Engineering a nanobody against creatinine amidohydrolase

A helical phenylalanine lay at the heart of the binding site on creatinine amidohydrolase from Bacteroidota, with a tryptophan, a glutamate and polar loop residues around it. The binder was a nanobody of 115 residues, numbered sequentially rather than by an antibody scheme. All structures and binding effects described here came from prediction, not laboratory measurement.

Target sequence: MKTYLLLFAALLLSAYSFAQQIPARWDELVASDFPAALAKSSKTCILPIGILEKHGPHSPLGTDLIHVREWAAHAVKSEYAVVFPDYFYGQINEARHQPGTFALPSKVIWDLLEATCDEIARNGFDKIVILNGHGGNPEFIQFFMQSLLNKRHSYAVYFYNPHGADKEYTDQYRKMHKSAIEGDQMPAKVKPRRCFTIAQI

Starting nanobody: QVQLQESGGGLVQAGGSLRLSCAASGSISSDSFTTWYRQAPGKQREWVATMNIEGFTKYASSVEGRFTLSRDNAKNTVYLQMNSLKPEDTAVYYCNLFSSENSYWGQGTQVTVSS

Folding the sequences together gives this model.
């Protein structure tokens, strides 16, 4: 048996296993691990977007956020990406009258989302996957992705709106949109199934 | 189903103005948005401007300050006021409505800016 080949293979397996143990959630990373997490993610950040909205008298107001957070956690088990912490600044103006609903004007949530994406990119990411947890968000997110072309950005934005709520994030993208600013394709190592698209015309 | 009709295109001298209209028929969701695109011969379609039903707008950098979106909710119509037109604004302008996760297109209206 070739002892050096076995030692080399064991070393490679150990390095791979150690990399798999770095927490995916941005808010759970220690600063010294951040460069390694960025590299392991292939510069990919998942931005799960929920909402605070009444779903019924006995359901948590954050039900959509809870679900999308769980979907992101499942997705990164298949292929590592850094997951942005709780983000509930979506579109829900039609339900402002209901108790506990948290609604902000479209301009405010647009500006916040752009600033958030810009800051994610400043930290070294060049791919941002918006994972939608709220049924009222798709039109706003499409509006955002269309209008993001108002200037150049160093990153591409991908949109995933899970159909059926329980689908594995990494297995499916909606091919509806394409960033004309970036023109980028999803890297092979981050494989939401099928493809990415920022708005196609 | 929603149908869109663009109008207001035509021939204009550089520095002139045109107002495009995008009239929608049918049921439109409260979270919808309208987008103008343009396509010059032999070029890729480009985004021009977008407005949601609240009246929040965004513009491409090439048109910001010259083009203005507005809407008339009673007529389900979005307007694109184009001022200080340049020959490079020459294109077919298309209106798109995104509503209830569906995309609807008009047939386009020609804008020609002569130098």
């Amino acid at each position: 048996m070739k002892t050096y080949l076995l030692l080399f293979a064991a070393l490679l397996l150990s390095a791979y296993s150690f990399a798999q143990q770095i927490p995916a959630r941005w808010d759970e990373l220690v600063a010294s691990d951040f460069p390694a997490a960025l590299a392991k993610s292939s510069k990919t950040c998942i931005l799960p977007i929920g909402i605070l909205e009444k779903h019924g008298p006995h359901s948590p107001l954050g039900t959509d956020l809870i679900h999308v957070r769980e979907w992101a956690a499942h997705a990164v088990k298949s292929e590592y990406a850094v997951v942005f912490p709780d983000y509930f600044y979506g579109q829900i103006n039609e339900a402002r009258h209901q108790p506990g609903t948290f609604a902000l004007p479209s301009k405010v949530i647009w500006d916040l989302l752009e600033a958030t994406c810009d800051e994610i990119a400043r930290n070294g990411f060049d791919k941002i996957v918006i994972l939608n947890g709220h049924g009222g968000n798709p039109e706003f997110i499409q509006f955002f992705m269309q209008s993001l072309l108002n200037k150049r950005h160093s990153y591409a934005v991908y949109f995933y709106n899970p159909h059926g709520a329980d689908k594995e994030y990494t297995d499916q993208y909606r091919k509806m949109h394409k960033s004309a600013i970036e023109g980028d394709q999803m890297p092979a190592k981050v494989k939401p199934r099928r493809c990415f698209t920022i708005a196609q015309i | 189903q929603v149908q869109l009709q663009e109008s207001g295109g035509g021939l204009v001298q550089a520095g002139g103005s045109l107002r495009l209209s995008c009239a929608a028929s049918g049921s439109i969701s409260s979270d919808s948005f309208t987008t103008w695109y343009r396509q010059a011969p032999g070029k890729q379609r480009e985004w021009v401007a977008t407005m949601n039903i609240e009246g929040f707008t965004k513009y491409a950098s090439s048109v910001e300050g010259r083009f203005t979106l507005s809407r008339d909710n009673a007529k389900n119509t979005v307007y694109l006021q184009m001022n200080s037109l340049k020959p490079e604004d020459t294109a077919v302008y298309y209106c798109n409505l995104f509503s209830s996760e569906n995309s609807y297109w008009g047939q386009g209206t020609q804008v020609t800016v002569s130098s």

Each round mutated the current lead, initially the starting nanobody, and compared the variant with it.

Round 1. With T35I/K58R, the binder was predicted to bind much less avidly. Its T35 in CDR1 had grazed target Q146, while K58 in CDR2 had rested against target W110 and S147. The variant had no reliable docked position. Either larger side chain might have crowded the interface, and the pair was discarded.

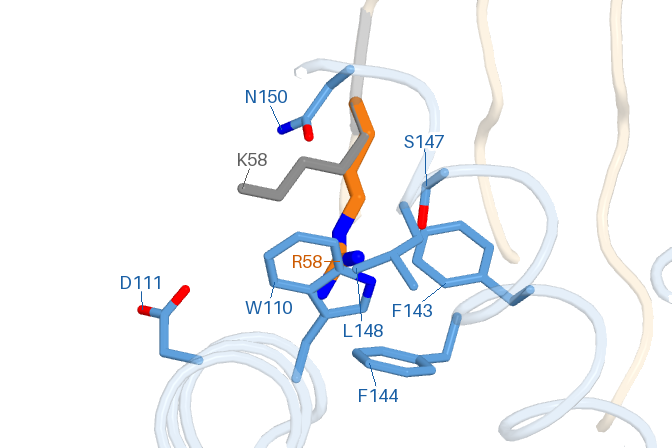
K58R overlaid on the lead's pose near target W110, F143 and S147, with the old side chain gray, the new one orange and target residues blue. Dashes in these pictures mark polar contacts in a single prediction; the text follows the consensus of the predictions, so the two can differ.

Round 2. F33Y/E54D was predicted to roughly preserve affinity. In CDR1, Y33 kept the phenylalanine's contacts with target E139 and F143 but exchanged Q142 for F140. In CDR2, the shorter D54 lost the glutamate's hydrogen bonds to target N93 and S106. The binder shifted, its Y59 backbone gaining a hydrogen bond to target N150 while its Y37 left Q146. Gains and losses may have canceled, and the lead stood.

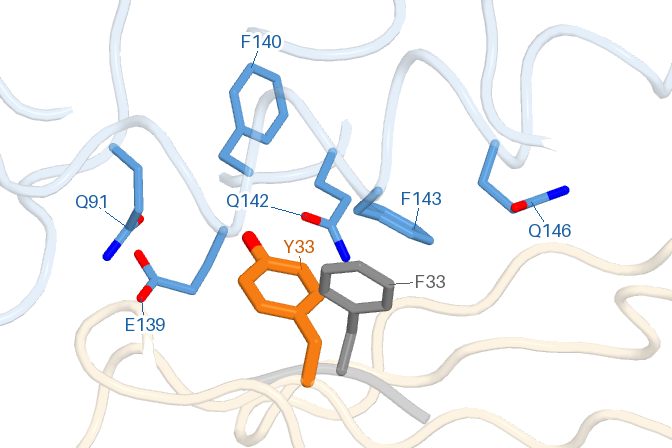
F33Y beside target E139, F140, Q142 and F143.

Round 3. With N52R, the computed affinity fell steeply. Binder N52 in CDR2 had hydrogen-bonded to target S106 and lain against F143. The arginine variant could not be placed with confidence, suggesting that a long, charged side chain did not fit this space.

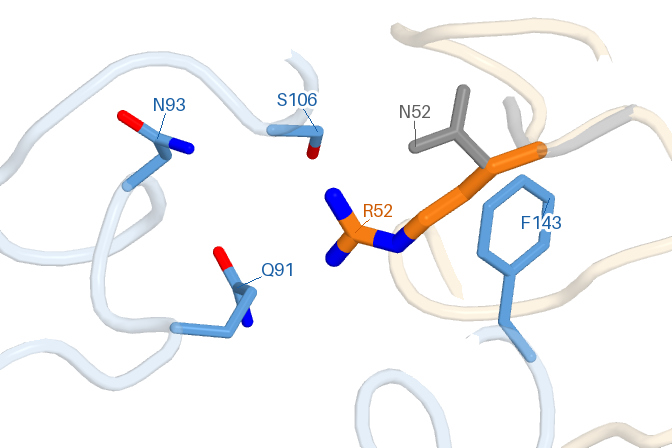
N52R overlaid on the lead's pose near target N93, S106 and F143.

Round 4. The N52V variant was expected to bind far more weakly, and it also lacked a dependable pose. Valine is compact, but branched and unable to hydrogen-bond to target S106. Small size alone was apparently insufficient, so N52 stayed.

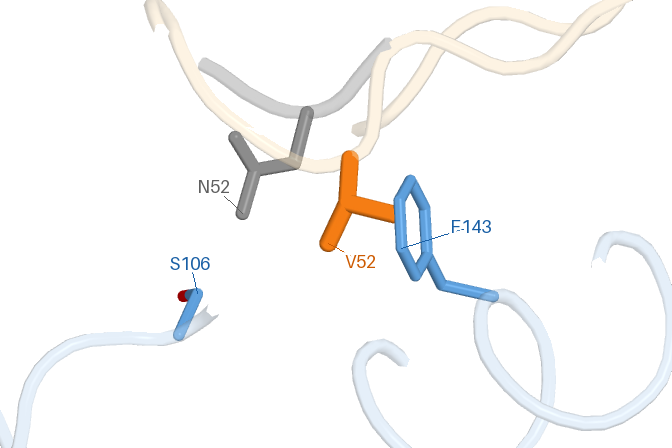
N52V overlaid on the lead's pose near target S106 and F143.

Round 5. When S99G was modeled, the complex was severely destabilized. Binder S99 in CDR3 had only brushed target E139, so its contacts did not explain why no convincing pose remained. Glycine may have made the loop too flexible, and serine was retained.

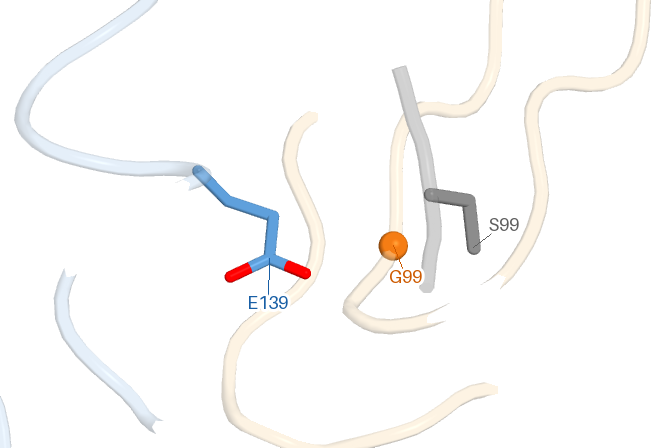
S99G near target E139.

Round 6. What N52Y/K58I did, in the prediction, was reduce binding drastically, leaving no trustworthy complex. The binder gave up both the asparagine that bonded to target S106 and the lysine that lay along W110. Given the earlier results at position 52, N52Y might have sufficed, so the effect of K58I remained unknown.

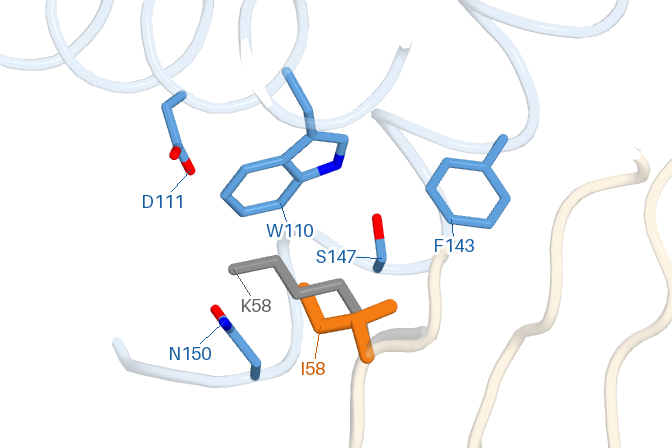
K58I overlaid on the lead's pose near target W110, F143 and S147.

Round 7. With D31N, the binder was predicted to bind more avidly. D31 in CDR1 had placed a negative charge beside target E139. Asparagine, similar in size but neutral, kept that contact and formed hydrogen bonds to E139 and the backbone of target G136. A repulsion had apparently become an attraction, and this variant became the current lead.

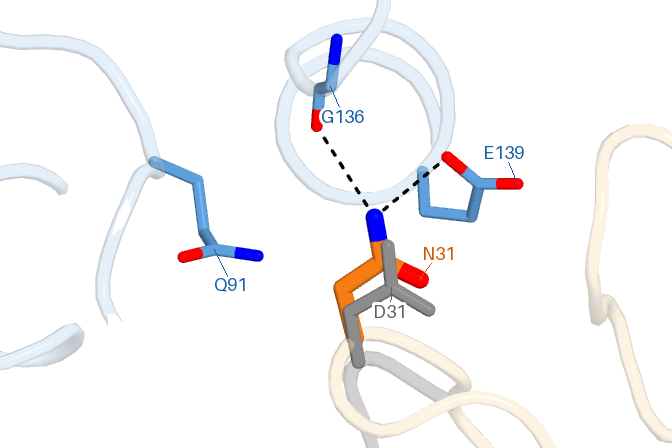
D31N among target Q91, G136 and E139.

Round 8. F56N was predicted to reduce affinity greatly. The binder's CDR2 phenylalanine had nestled among target S106, K107, W110 and F143, and without it the binding position was uncertain. A small polar amide probably could not replace a ring covering this largely hydrophobic patch. F56 was kept.

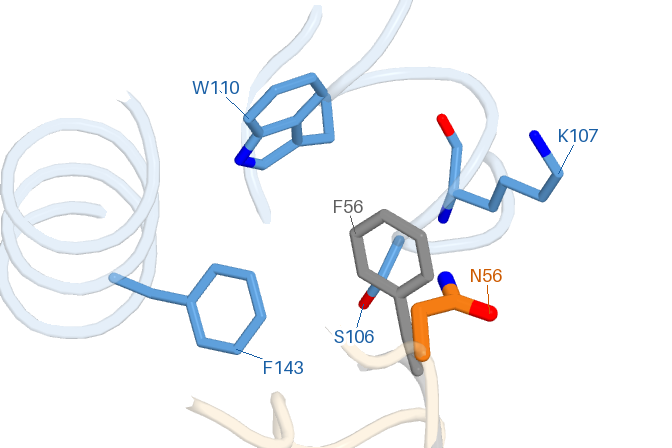
F56N overlaid on the lead's pose near target S106, K107, W110 and F143.

Round 9. With S103I, the computed affinity stayed about where it was. Binder S103 in CDR3 had no persistent partner, and isoleucine only skimmed target Q172. Binder F98 also picked up a contact with target Y169, but these peripheral additions seemed to matter little and the lead was unchanged.

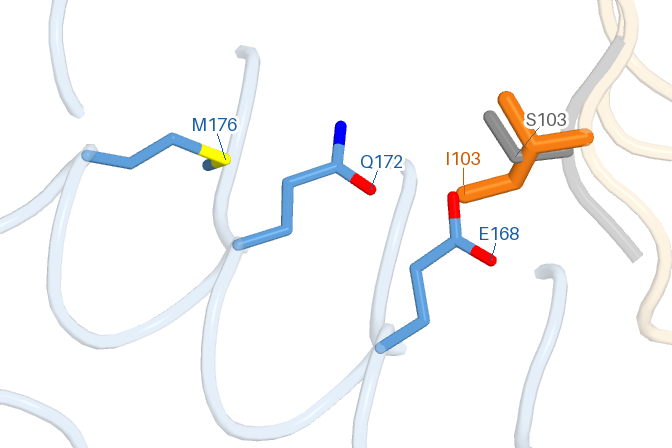
S103I near target E168, Q172 and M176.

Round 10. The S30Y/F98L variant was expected to bind more tightly, and became the current lead. In CDR1, serine had scarcely reached target E94, whereas Y30 lay against both N93 and E94. In CDR3, L98 kept the contact with target E139 but released Q142. The binder settled differently: its F33 reached target F140, and its Y59 and S61 formed backbone hydrogen bonds to target N150, while some packing against E139, Q142 and Q146 was lost. This round alone could not apportion the credit.

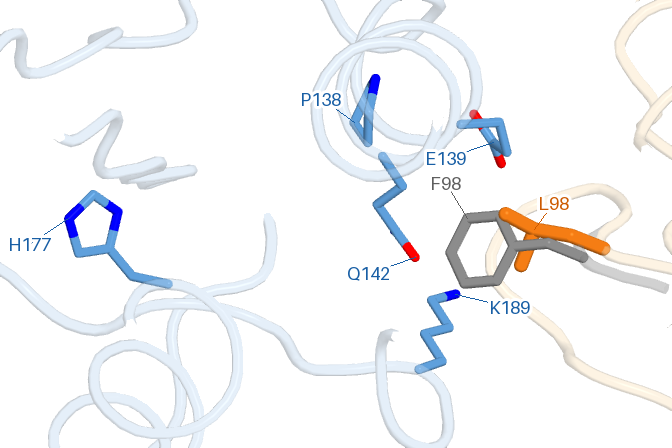
F98L near target P138, E139 and Q142.

Round 11. When the reversion L98F was modeled, the complex was destabilized. Binder F98 regained target Q142, and the earlier packing of binder N31, F33 and Y37 returned, but the F140 contact and the bonds to N150 disappeared. With Y30 present in both designs, the comparison isolated a benefit of leucine, whose smaller bulk probably allowed a more favorable seating. L98 stayed.

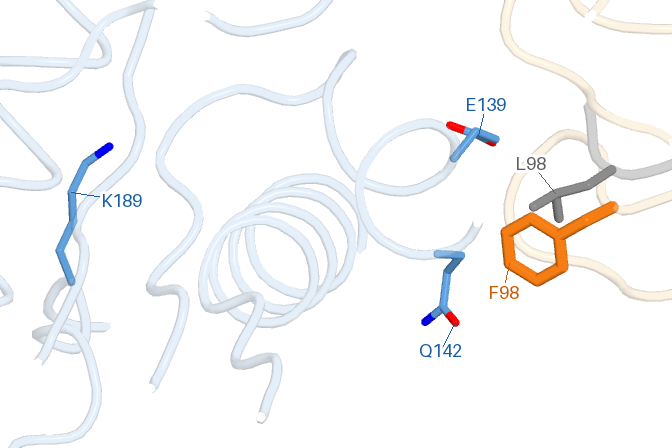
L98F near target E139 and Q142.

Round 12. What F33Y/E101G did was boost predicted binding, and the variant became the current lead. The contacts offered no clear explanation: binder Y33 met target E139, F140 and F143 as phenylalanine had, and G101 in CDR3 kept the backbone hydrogen bond to E139. Removing an acid near E139 may have helped, as may the added hydroxyl, but neither mutation was tested alone.

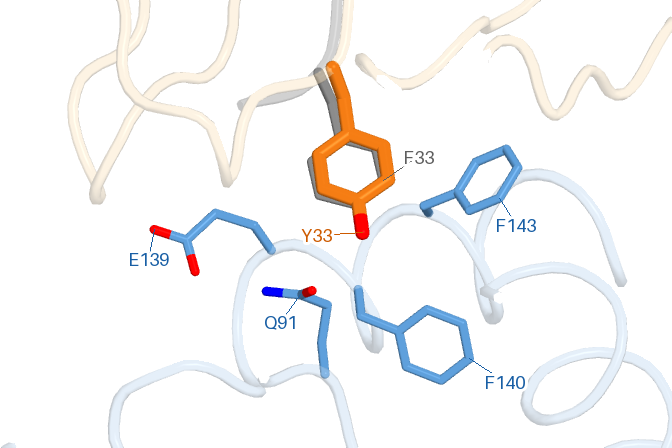
F33Y among target Q91, E139, F140 and F143.

Round 13. With T57S/S100N, the binder was predicted to bind much as before. Its position 57 in CDR2 had no lasting target contact with either residue, and position 100 in CDR3 remained at the fringe of target E139. These conservative polar exchanges were not carried forward.

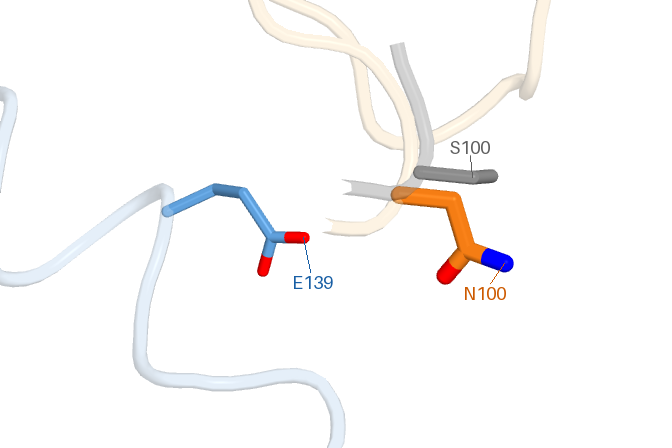
S100N near target E139.

Round 14. E54Y/F56D was predicted to reduce affinity sharply, and no credible pose emerged. Binder E54 had hydrogen-bonded to target N93 and to the side chain and backbone of S106, while F56 had covered the patch around W110. Replacing that ring with a charge could have been enough, judging from round 8, so E54Y could not be assessed separately.

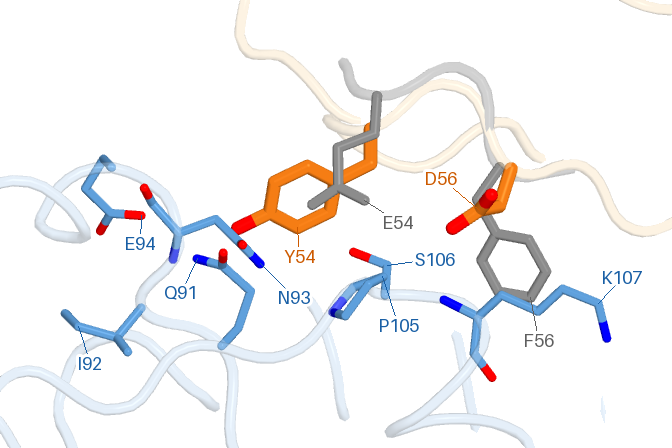
E54Y/F56D overlaid on the lead's pose near target N93, E94, S106 and K107.

Round 15. With N102E, the computed affinity was essentially unchanged. Neither residue at this CDR3 position engaged the target steadily, although binder E54 gained some packing against target S106. The new charge was presumably too remote to matter, and the lead stood.

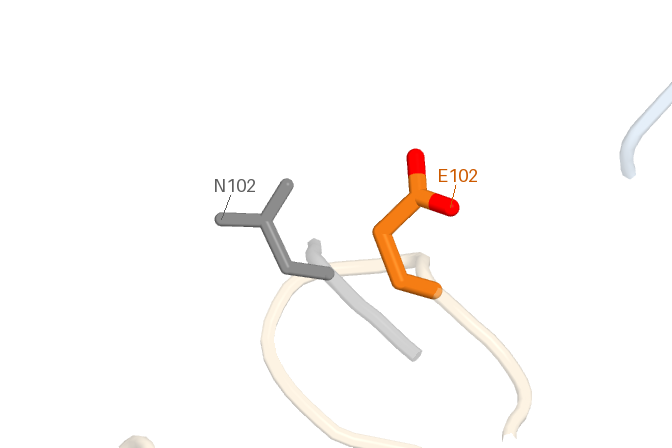
N102E, with no target residue close enough to be drawn.

Round 16. The S103R variant was expected to bind about as tightly as the current lead. Arginine reached far enough to hydrogen-bond to target Q142, which serine had not done. The cost of desolvating and ordering a long side chain may have offset that bond, and the mutation was not adopted.

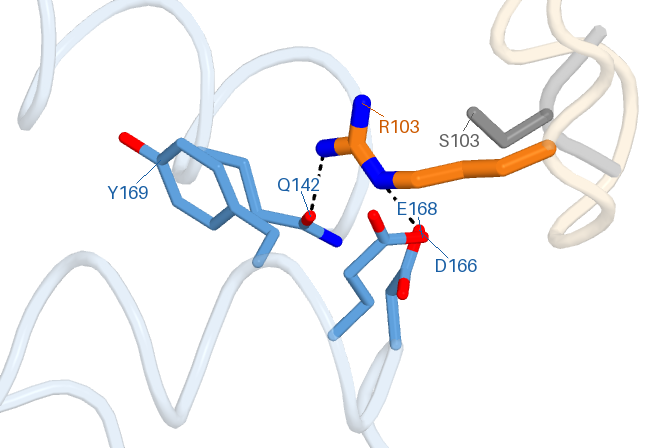
S103R near target Q142, D166, E168 and Y169.

The best design overall came from round 12 and carried S30Y/D31N/F33Y/F98L/E101G. Its interface was modeled with confidence, and it was predicted to bind far better than the starting nanobody.

Final nanobody: QVQLQESGGGLVQAGGSLRLSCAASGSISYNSYTTWYRQAPGKQREWVATMNIEGFTKYASSVEGRFTLSRDNAKNTVYLQMNSLKPEDTAVYYCNLLSSGNSYWGQGTQVTVSS

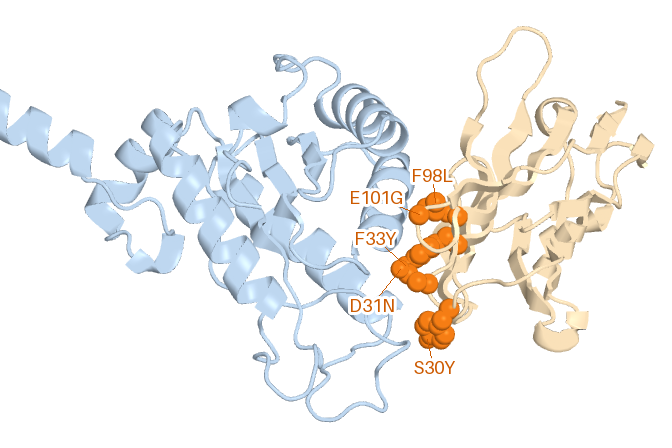
The final complex, with the target pale blue, the binder pale orange and side chains that differ from the start as orange spheres.

The predictions favored aromatic cover for the target's helices, with binder F56 against W110 and F143, Y33 against E139, F140 and F143, and W47 against Q146 and S147. Binder T50 and K58 bordered this core. Beside it, target S106 and N93 were served by hydrogen bonds from binder N52 and E54, while Y30 rested on target N93 and E94.

Around target E139, the models preferred a neutral hydrogen-bonding amide at binder position 31 and leucine over phenylalanine at 98, which accompanied backbone bonding to target N150. Position 101 bonded through its backbone and needed no side chain. The predictions argued against an acid at 31, a small polar residue at 56, glycine at 99 and replacing N52, while the changes tried at 57, 100, 102 and 103 offered no evident gain.